Redesigning a minibinder against a Sphingomonadaceae helix-turn-helix protein

The starting design is a helical minibinder of 66 residues, and its target is a helix-turn-helix protein from Sphingomonadaceae, possibly a single domain of it. The design has no reliable placement on the target, so none of its residues can yet be assigned a partner. All structures and outcomes described here are computed predictions, and none is a laboratory measurement.

Target sequence: MALKDLKGSVFSVSEDLIEDIVRSYVRYDSDEKSIVMTPEAASLSNKVKVLVYLTANEGWPYVIDDYTVQPLAPKDMEAPLGMKGGSLRPTLRALEADNFIRKMGSGYRVIAANLAKVKSHLGSGK

Starting binder sequence: NLTEEEMEAKYGDLSAFYDEVMDNIAEASEKYPDLVAAISAKAEEGDDDAVNEIQHRLFDLWKAEQ

This is the structural model for those sequences.
Amino acid sequence: MALKDLKGSVFSVSEDLIEDIVRSYVRYDSDEKSIVMTPEAASLSNKVKVLVYLTANEGWPYVIDDYTVQPLAPKDMEAPLGMKGGSLRPTLRALEADNFIRKMGSGYRVIAANLAKVKSHLGSGK
Amino acid sequence: NLTEEEMEAKYGDLSAFYDEVMDNIAEASEKYPDLVAAISAKAEEGDDDAVNEIQHRLFDLWKAEQ
């Protein structure tokens, strides 16, 4: 067994959780390297929209070979999410306080260890 | 509530202005604790119109202090 085999197993587990969270709400445009929110996402709360978008950002390595996930700055998230006013920044602050996301430099990423928490937050089988 | 166009006319580069307030949130919370708390509460409720209205008040006060 080699360390590379352990690396592959970790990615496989994360991919399933990412797909479960995002599949109804996003589409990947690999040509534009952009994440497009689906019409179904319009019914999501601000917190859930942001979580779904950042979770989808974690999924880029499964869509594009050799992609390194980058933290997303709030200014780059405004238009794709279609969030009005300044709701995005307070929403990011709330999500960080709840330990769903972390700030890395000027950008944000989902805390990967908490993906199951994200999935449970979205809809625990209502 | 102000539209995004009205907000940009009033505050300029809206993204930069939002980021300035976020970078100084400790000061904003000290000066305007009720507004900052209300913004956080309304954001958690997903009430975007209330967030926008309260942030407009915070931004006016913040800009006047510059």
């Amino acid at each position: 067994m080699a360390l590379k085999d352990l690396k592959g197993s970790v990615f496989s587990v994360s991919e399933d959780l990412i797909e479960d969270i995002v599949r109804s709400y996003v589409r990947y445009d690999s040509d534009e390297k952009s994440i497009v929110m689906t019409p179904e996402a319009a019914s999501l709360s601000n917190k859930v929209k942001v979580l779904v978008y950042l979770t989808a950002n974690e999924g880029w390595p499964y869509v594009i070979d050799d992609y390194t996930v980058q933290p997303l700055a709030p200014k780059d998230m405004e238009a794709p999410l279609g969030m009005k006013g300044g709701s995005l920044r307070p929403t990011l602050r709330a999500l960080e306080a709840d330990n769903f996301i972390r700030k890395m430099g000027s950008g944000y990423r989902v805390i990967a260890a908490n993906l199951a928490k994200v999935k449970s937050h979205l809809g625990s089988g209502k | 509530n102000l539209t995004e166009e009205e907000m940009e006319a009033k505050y300029g580069d809206l993204s930069a202005f939002y980021d300035e307030v976020m970078d100084n949130i400790a000061e904003a919370s000290e000066k305007y604790p009720d507004l900052v708390a209300a913004i956080s509460a309304k954001a958690e409720e997903g009430d975007d119109d209330a967030v926008n209205e309260i942030q407009h008040r915070l931004f006016d006060l913040w800009k006047a202090e510059q």

Each mutant is made from the best design so far and compared with it. Edits are always to the binder, and those joined by a slash are made together.

1. Y18E replaces an aromatic residue in the binder's second helix, which has no established partner, with an acidic one. Following this edit, the complex is predicted to show impaired binding. The mutant has no dependable pose either, so contacts cannot explain the loss. The starting design is kept.

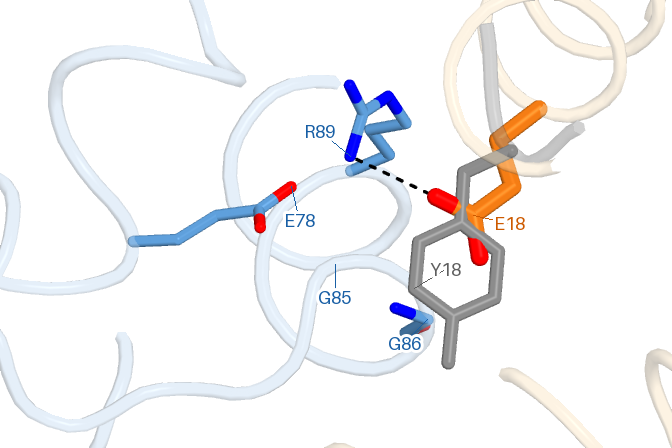
Y18E near target E78, G85, G86 and R89, with the old side chain in gray, the new one in orange and target residues in blue. Only one of the repeated predictions is pictured each time, with dashes for its possible hydrogen bonds; the text counts only contacts that most of the models share.

2. D48A trims an aspartate in the fourth helix, also without a known partner, to a methyl side chain. For this mutant, the predicted affinity declines. Alanine gives up both charge and side-chain hydrogen bonding, but with neither design clearly docked, there is no telling whether that is the cause. The edit is dropped.

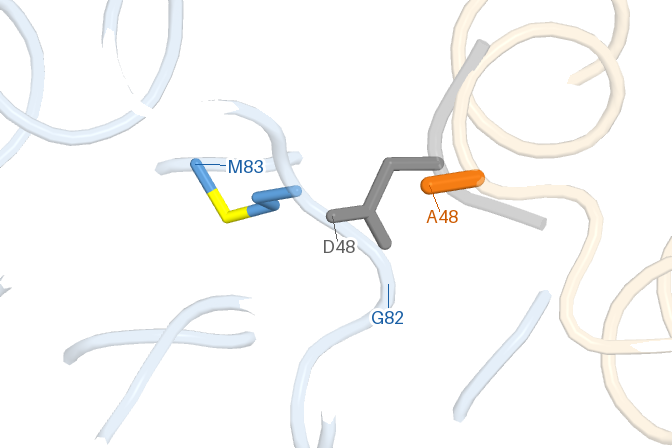
D48A near target G82 and M83, with the old binder superimposed on the new pose.

3. Y18W/A43E enlarges the aromatic residue in the second helix and puts an acid in place of a small alanine in the third. Neither original residue has a defined contact. The mutant's affinity is expected to sink below that of the best design so far. Its placement remains uncertain and the effects of the two edits cannot be separated, so both are set aside.

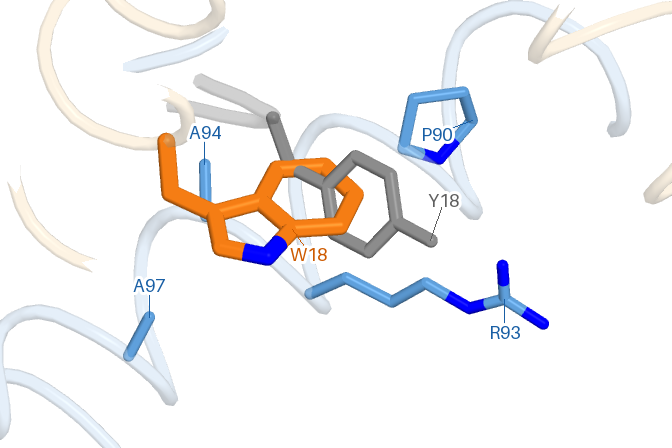
Y18W with target P90, R93, A94 and A97, the old binder being overlaid on the new pose.

4. I39M/D48E exchanges a branched residue in the third helix for flexible methionine and lengthens the acid in the fourth. The contacts of both old residues are unknown. Set against the best design so far, the mutant binds more weakly in the prediction. Each edit keeps the general chemistry of its position, and no trustworthy pose emerges to account for the decline. Neither is retained.

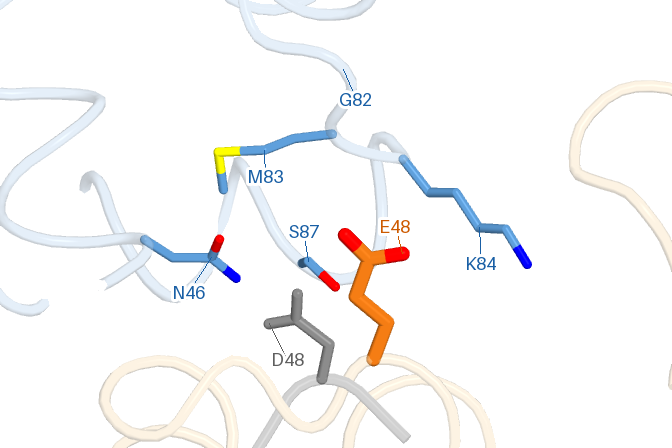
D48E among target N46, G82, M83, K84 and S87.

5. I39L moves the branch point of the same third-helix side chain, still without an assigned partner, while preserving its size. When it is introduced, predicted binding to the target declines. Leucine generally suits a helix better than isoleucine does, but that brings no settled interface here, and the loss has no evident structural cause. The starting design stands.

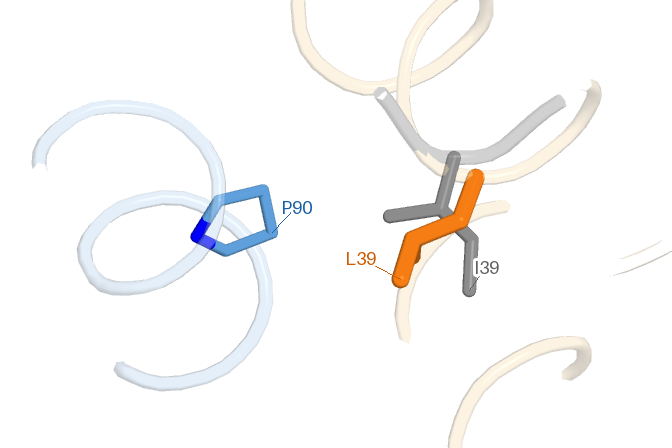
I39L beside target P90.

6. D19H/Q55E removes an acid from the second helix and adds one to the fourth, at positions with no established contacts. The pair is predicted to make the binder bind the target worse. Once again the docking is too uncertain to suggest a reason, and the edits are discarded.

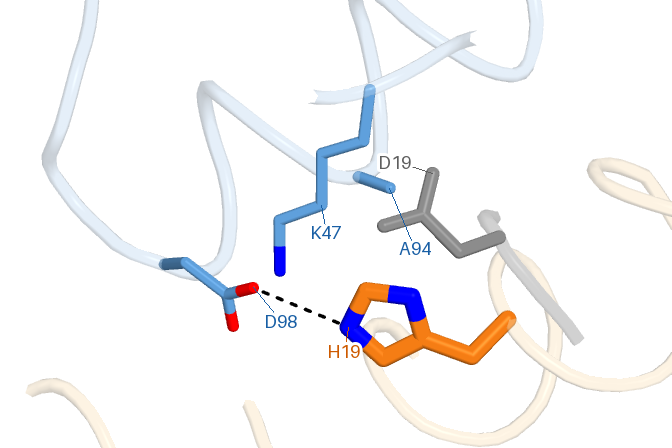
D19H near target K47, A94 and D98, with the old binder superimposed on the new pose.

7. I39V/S40D changes neighbors in the third helix, shortening the isoleucine and turning a serine into an acid. Neither has a known partner beforehand. Following these edits, the complex shows greatly improved predicted binding. The binder now takes a definite position, with V39 resting against target P90 and D40 forming a salt bridge to target R93. A compact nonpolar group suits a proline ring, and a carboxylate complements arginine, so together they plausibly fix the helix in place. Neither edit is tested alone, so the credit belongs to the pair. Both are carried forward.

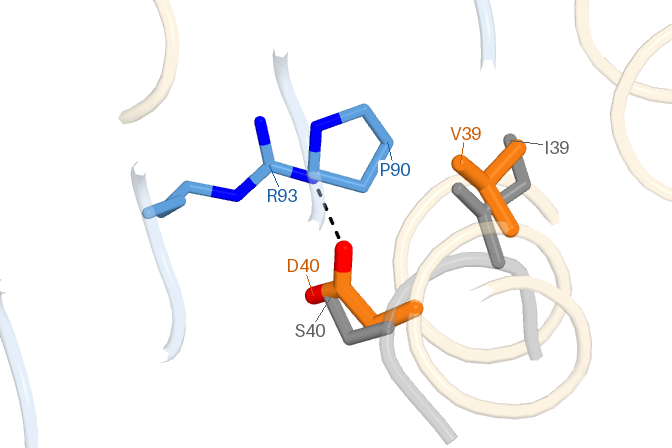
I39V/S40D with target P90 and R93.

8. S15D/D48E alters two polar residues. In the second helix, S15 hydrogen-bonds to target E78 and has a backbone hydrogen bond with target R89. In the fourth, D48 hydrogen-bonds to target N46 and S87. For this mutant, the computed affinity declines sharply, and the defined pose is lost. Aspartate at 15 would replace a hydrogen-bond donor with a negative charge beside E78, while glutamate at 48 may overshoot its partners. Either could be responsible, and neither is kept.

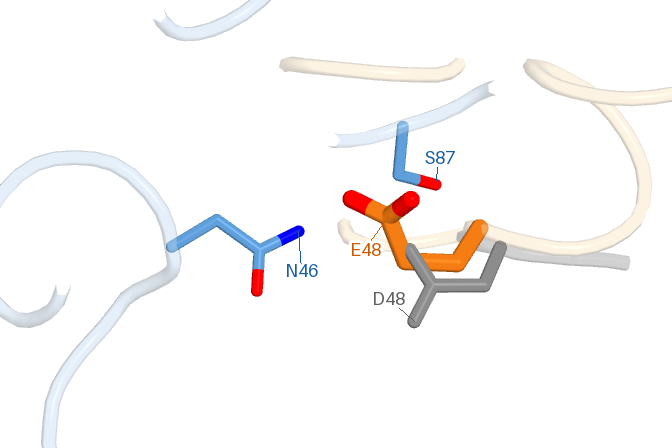
D48E near target N46 and S87, with the mutant overlaid on the earlier design's pose.

9. Y18S/E44Q removes a ring that lies against target G85, G86 and R89, and neutralizes a third-helix glutamate that only grazes target K47. The mutant's affinity is predicted to fall far below that of the best design so far, and its placement becomes uncertain. Serine is probably too short to cover the target's glycine loop or run alongside the arginine, although losing a negative charge near K47 may contribute too. Both edits are dropped.

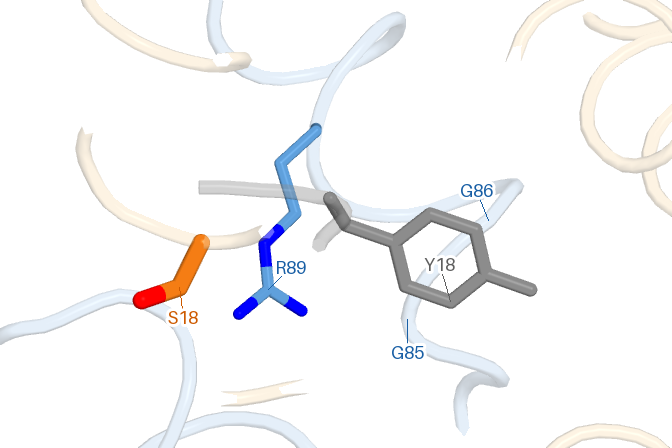
Y18S near target G85, G86 and R89, with the mutant superimposed on the earlier design's pose.

10. S15W/M22V makes one second-helix residue much larger and another smaller. S15 holds the hydrogen bonds to target E78 and R89, and M22 lies against target R89 and Y108. Compared with the best design so far, the mutant is expected to bind much more weakly. No reliable pose survives. Tryptophan may crowd a site fitted to a small hydroxyl, and valine may fail to reach the surface that methionine covers. The two effects cannot be told apart, and neither edit is retained.

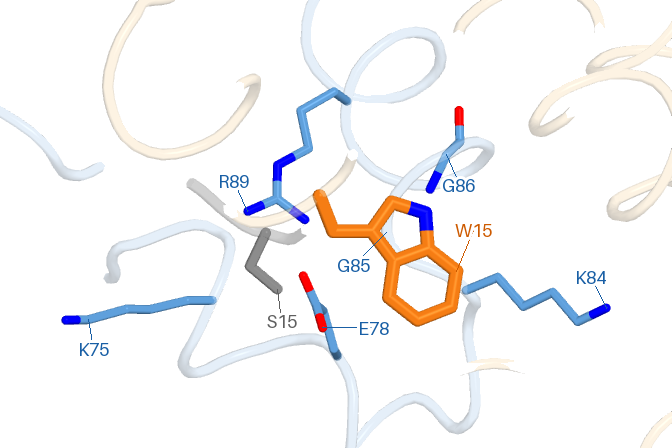
S15W near target E78, R89 and the K84–G86 loop, with the mutant overlaid on the earlier design's pose.

11. Y18E/M22W changes residues one turn apart in the second helix. Y18 covers target G85, G86 and R89, while M22 meets target R89 and Y108. When these edits are introduced, predicted binding improves greatly. E18 lies against G85 and R89 and forms a salt bridge with the arginine, while W22 spreads across target R89, P90 and R93. Binder D40 also comes to rest against R93. The likely benefit is a division of labor, with the acid matching an arginine's charge and the broad indole covering proline and the arginine stems. The gain comes despite unfavorable approaches of binder E18 to target E78 and binder E44 to target D98. Y18E alone lowers predicted binding in mutant 1, so its value appears to depend on the surrounding edits. The pair is carried forward.

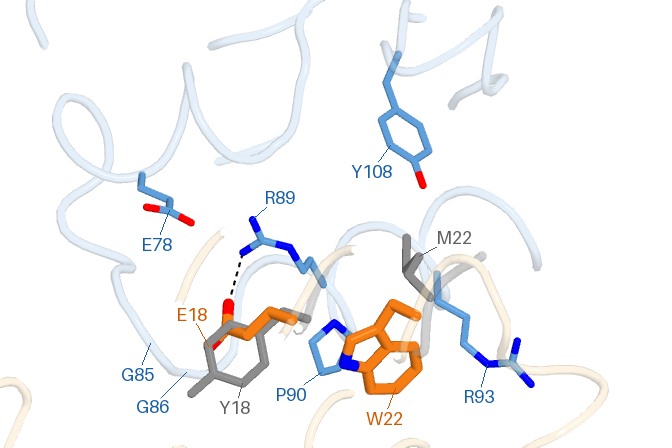
Y18E/M22W with target E78, G85, G86, R89, P90, R93 and Y108.

12. E4V replaces a first-helix glutamate that makes only glancing contact with target K84. The edit is predicted to make the binder bind the target better. V4 packs against K84, and nearby binder residues join in: E8 forms a salt bridge with that lysine, L14 leans on it, and M7 meets target G85. Removing an acid near a lysine might seem unhelpful, but lysine has a long hydrocarbon stem as well as a charged tip. Valine probably fits the stem and lets the helix settle where E8 can serve the tip. E4V is kept.

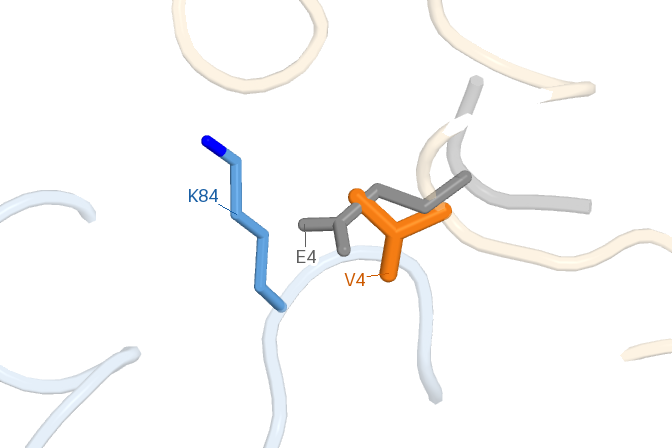
E4V beside target K84.

13. E18Y restores the original tyrosine. At this stage E18 lies along target R89, forms a salt bridge with it and hydrogen-bonds to the backbone of target G85, while remaining near the like charge of target E78. Following the reversion, the complex shows severely impaired predicted binding. Y18 still packs against target G86 and R89, but the salt bridge and backbone hydrogen bond are gone. Binder V4, M7 and E8 also lose their contacts with the target's K84–G85 loop. This single edit shows that glutamate matters in the present design, probably by anchoring the second helix and so helping to position the first. E18 stays.

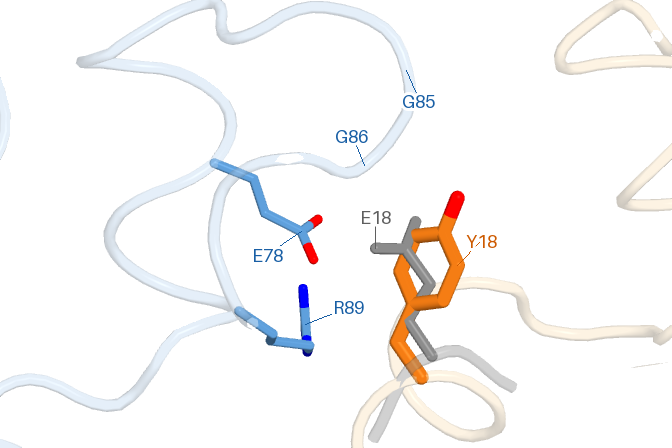
E18Y with target E78, G85, G86 and R89.

14. E18D keeps the negative charge but shortens by one methylene the side chain that links target R89 with the G85 backbone. For this mutant, the predicted affinity declines steeply, and the binder no longer docks in a defined way. Charge alone thus seems insufficient. Aspartate probably cannot reach both partners, and it is also less favorable in a helix. Together with the tyrosine result, this suggests that the position needs both length and charge. Glutamate is retained.

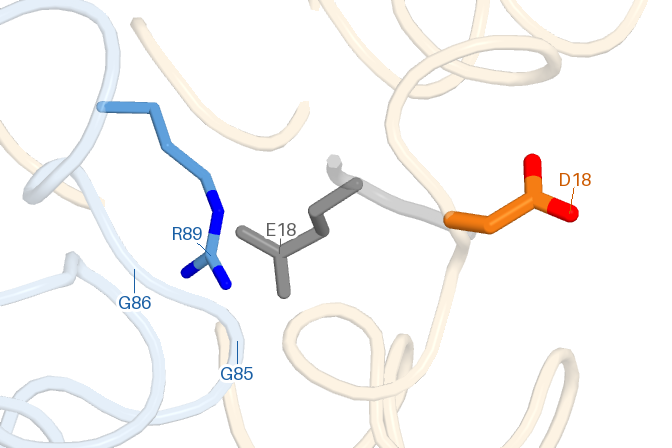
E18D near target G85, G86 and R89, with the mutant superimposed on the earlier design's pose.

15. V4Q/A43Y makes the valine on target K84 polar and enlarges the third-helix alanine that touches target P90. The mutant's affinity is expected to drop far below that of the best design so far. Y43 reaches target K47, P90, T91 and A94 and hydrogen-bonds to T91, and binder Q55 gains contact with target G86. However, Q4 finds no lasting partner, and binder M7, E8 and L14 let go of the K84–G85 loop. Glutamine may lack valine's nonpolar fit, or the tyrosine may shift the binder away from the loop. In either case, new contacts at one site do not appear to repay the losses at another. Both edits are discarded.

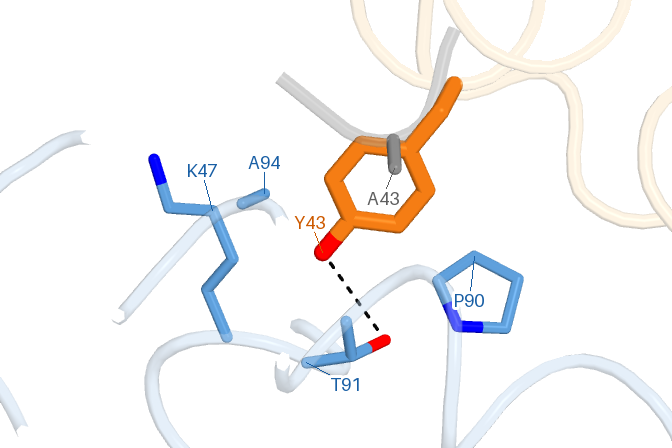
A43Y with target K47, P90, T91 and A94.

16. E8I/D19E changes two salt-bridging residues: E8 in the first helix pairs with target K84, and D19 in the second pairs with target R89. Against the best design so far, the mutant binds far more weakly in the prediction, and its pose becomes unreliable. Isoleucine cannot pair with the lysine's charge, and the longer acid at 19 may be misaligned with the arginine. Their separate contributions are unknown, and neither edit is kept.

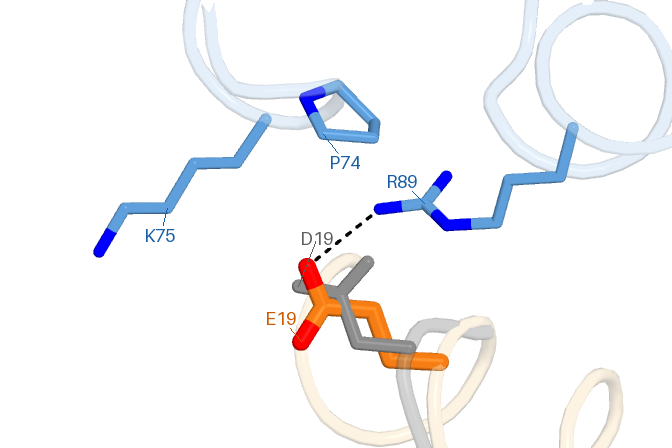
D19E near target P74, K75 and R89.

The best design overall is mutant 12, which carries E4V/Y18E/M22W/I39V/S40D. It is predicted to bind far better than the starting design, with a confidently modelled interface.

Final binder sequence: NLTVEEMEAKYGDLSAFEDEVWDNIAEASEKYPDLVAAVDAKAEEGDDDAVNEIQHRLFDLWKAEQ

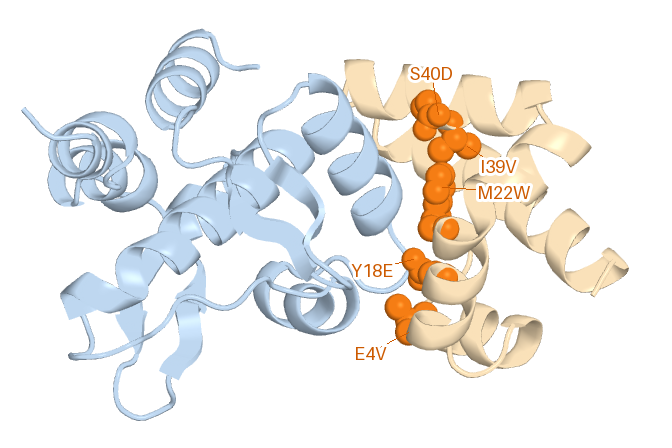
The whole final complex, with the target in pale blue, the binder in pale orange and the side chains that differ from the start as orange spheres.

The predictions favor a binder that follows the target's K84–G86 loop and the helix bearing S87, R89, P90 and R93, matching its basic residues with acids while covering their nonpolar stems. At target R89, they favor glutamate at binder position 18, long enough to reach the G85 backbone as well, with D19 alongside. At target K84, they favor nonpolar V4, supported by L14, and acidic E8, while M7 covers G85. Around target P90 and R93, the preferred combination is a broad aromatic W22, compact V39 and A43, and acidic D40, though these residues are tested only in paired edits.

Polar contacts complete the modelled interface. Binder S15 hydrogen-bonds to target E78, binder D48 to target N46 and S87, and binder N52 and Q55 to the target backbone at S87 and G86, respectively. Binder D23 and E44 form salt bridges with target K103 and K47.

The clearest predicted penalties come from replacing E18 with a shorter acid or with tyrosine. Paired edits also argue, less specifically, against charge or bulk at 15, small residues at 18 or 22, a polar residue at 4, bulk at 43, loss of the acid at 8 or 44, and longer acids at 19 or 48. Across this surface, the predictions favor side chains whose reach suits their partner as well as their charge does, and which leave the binder's hold on the K84 loop intact.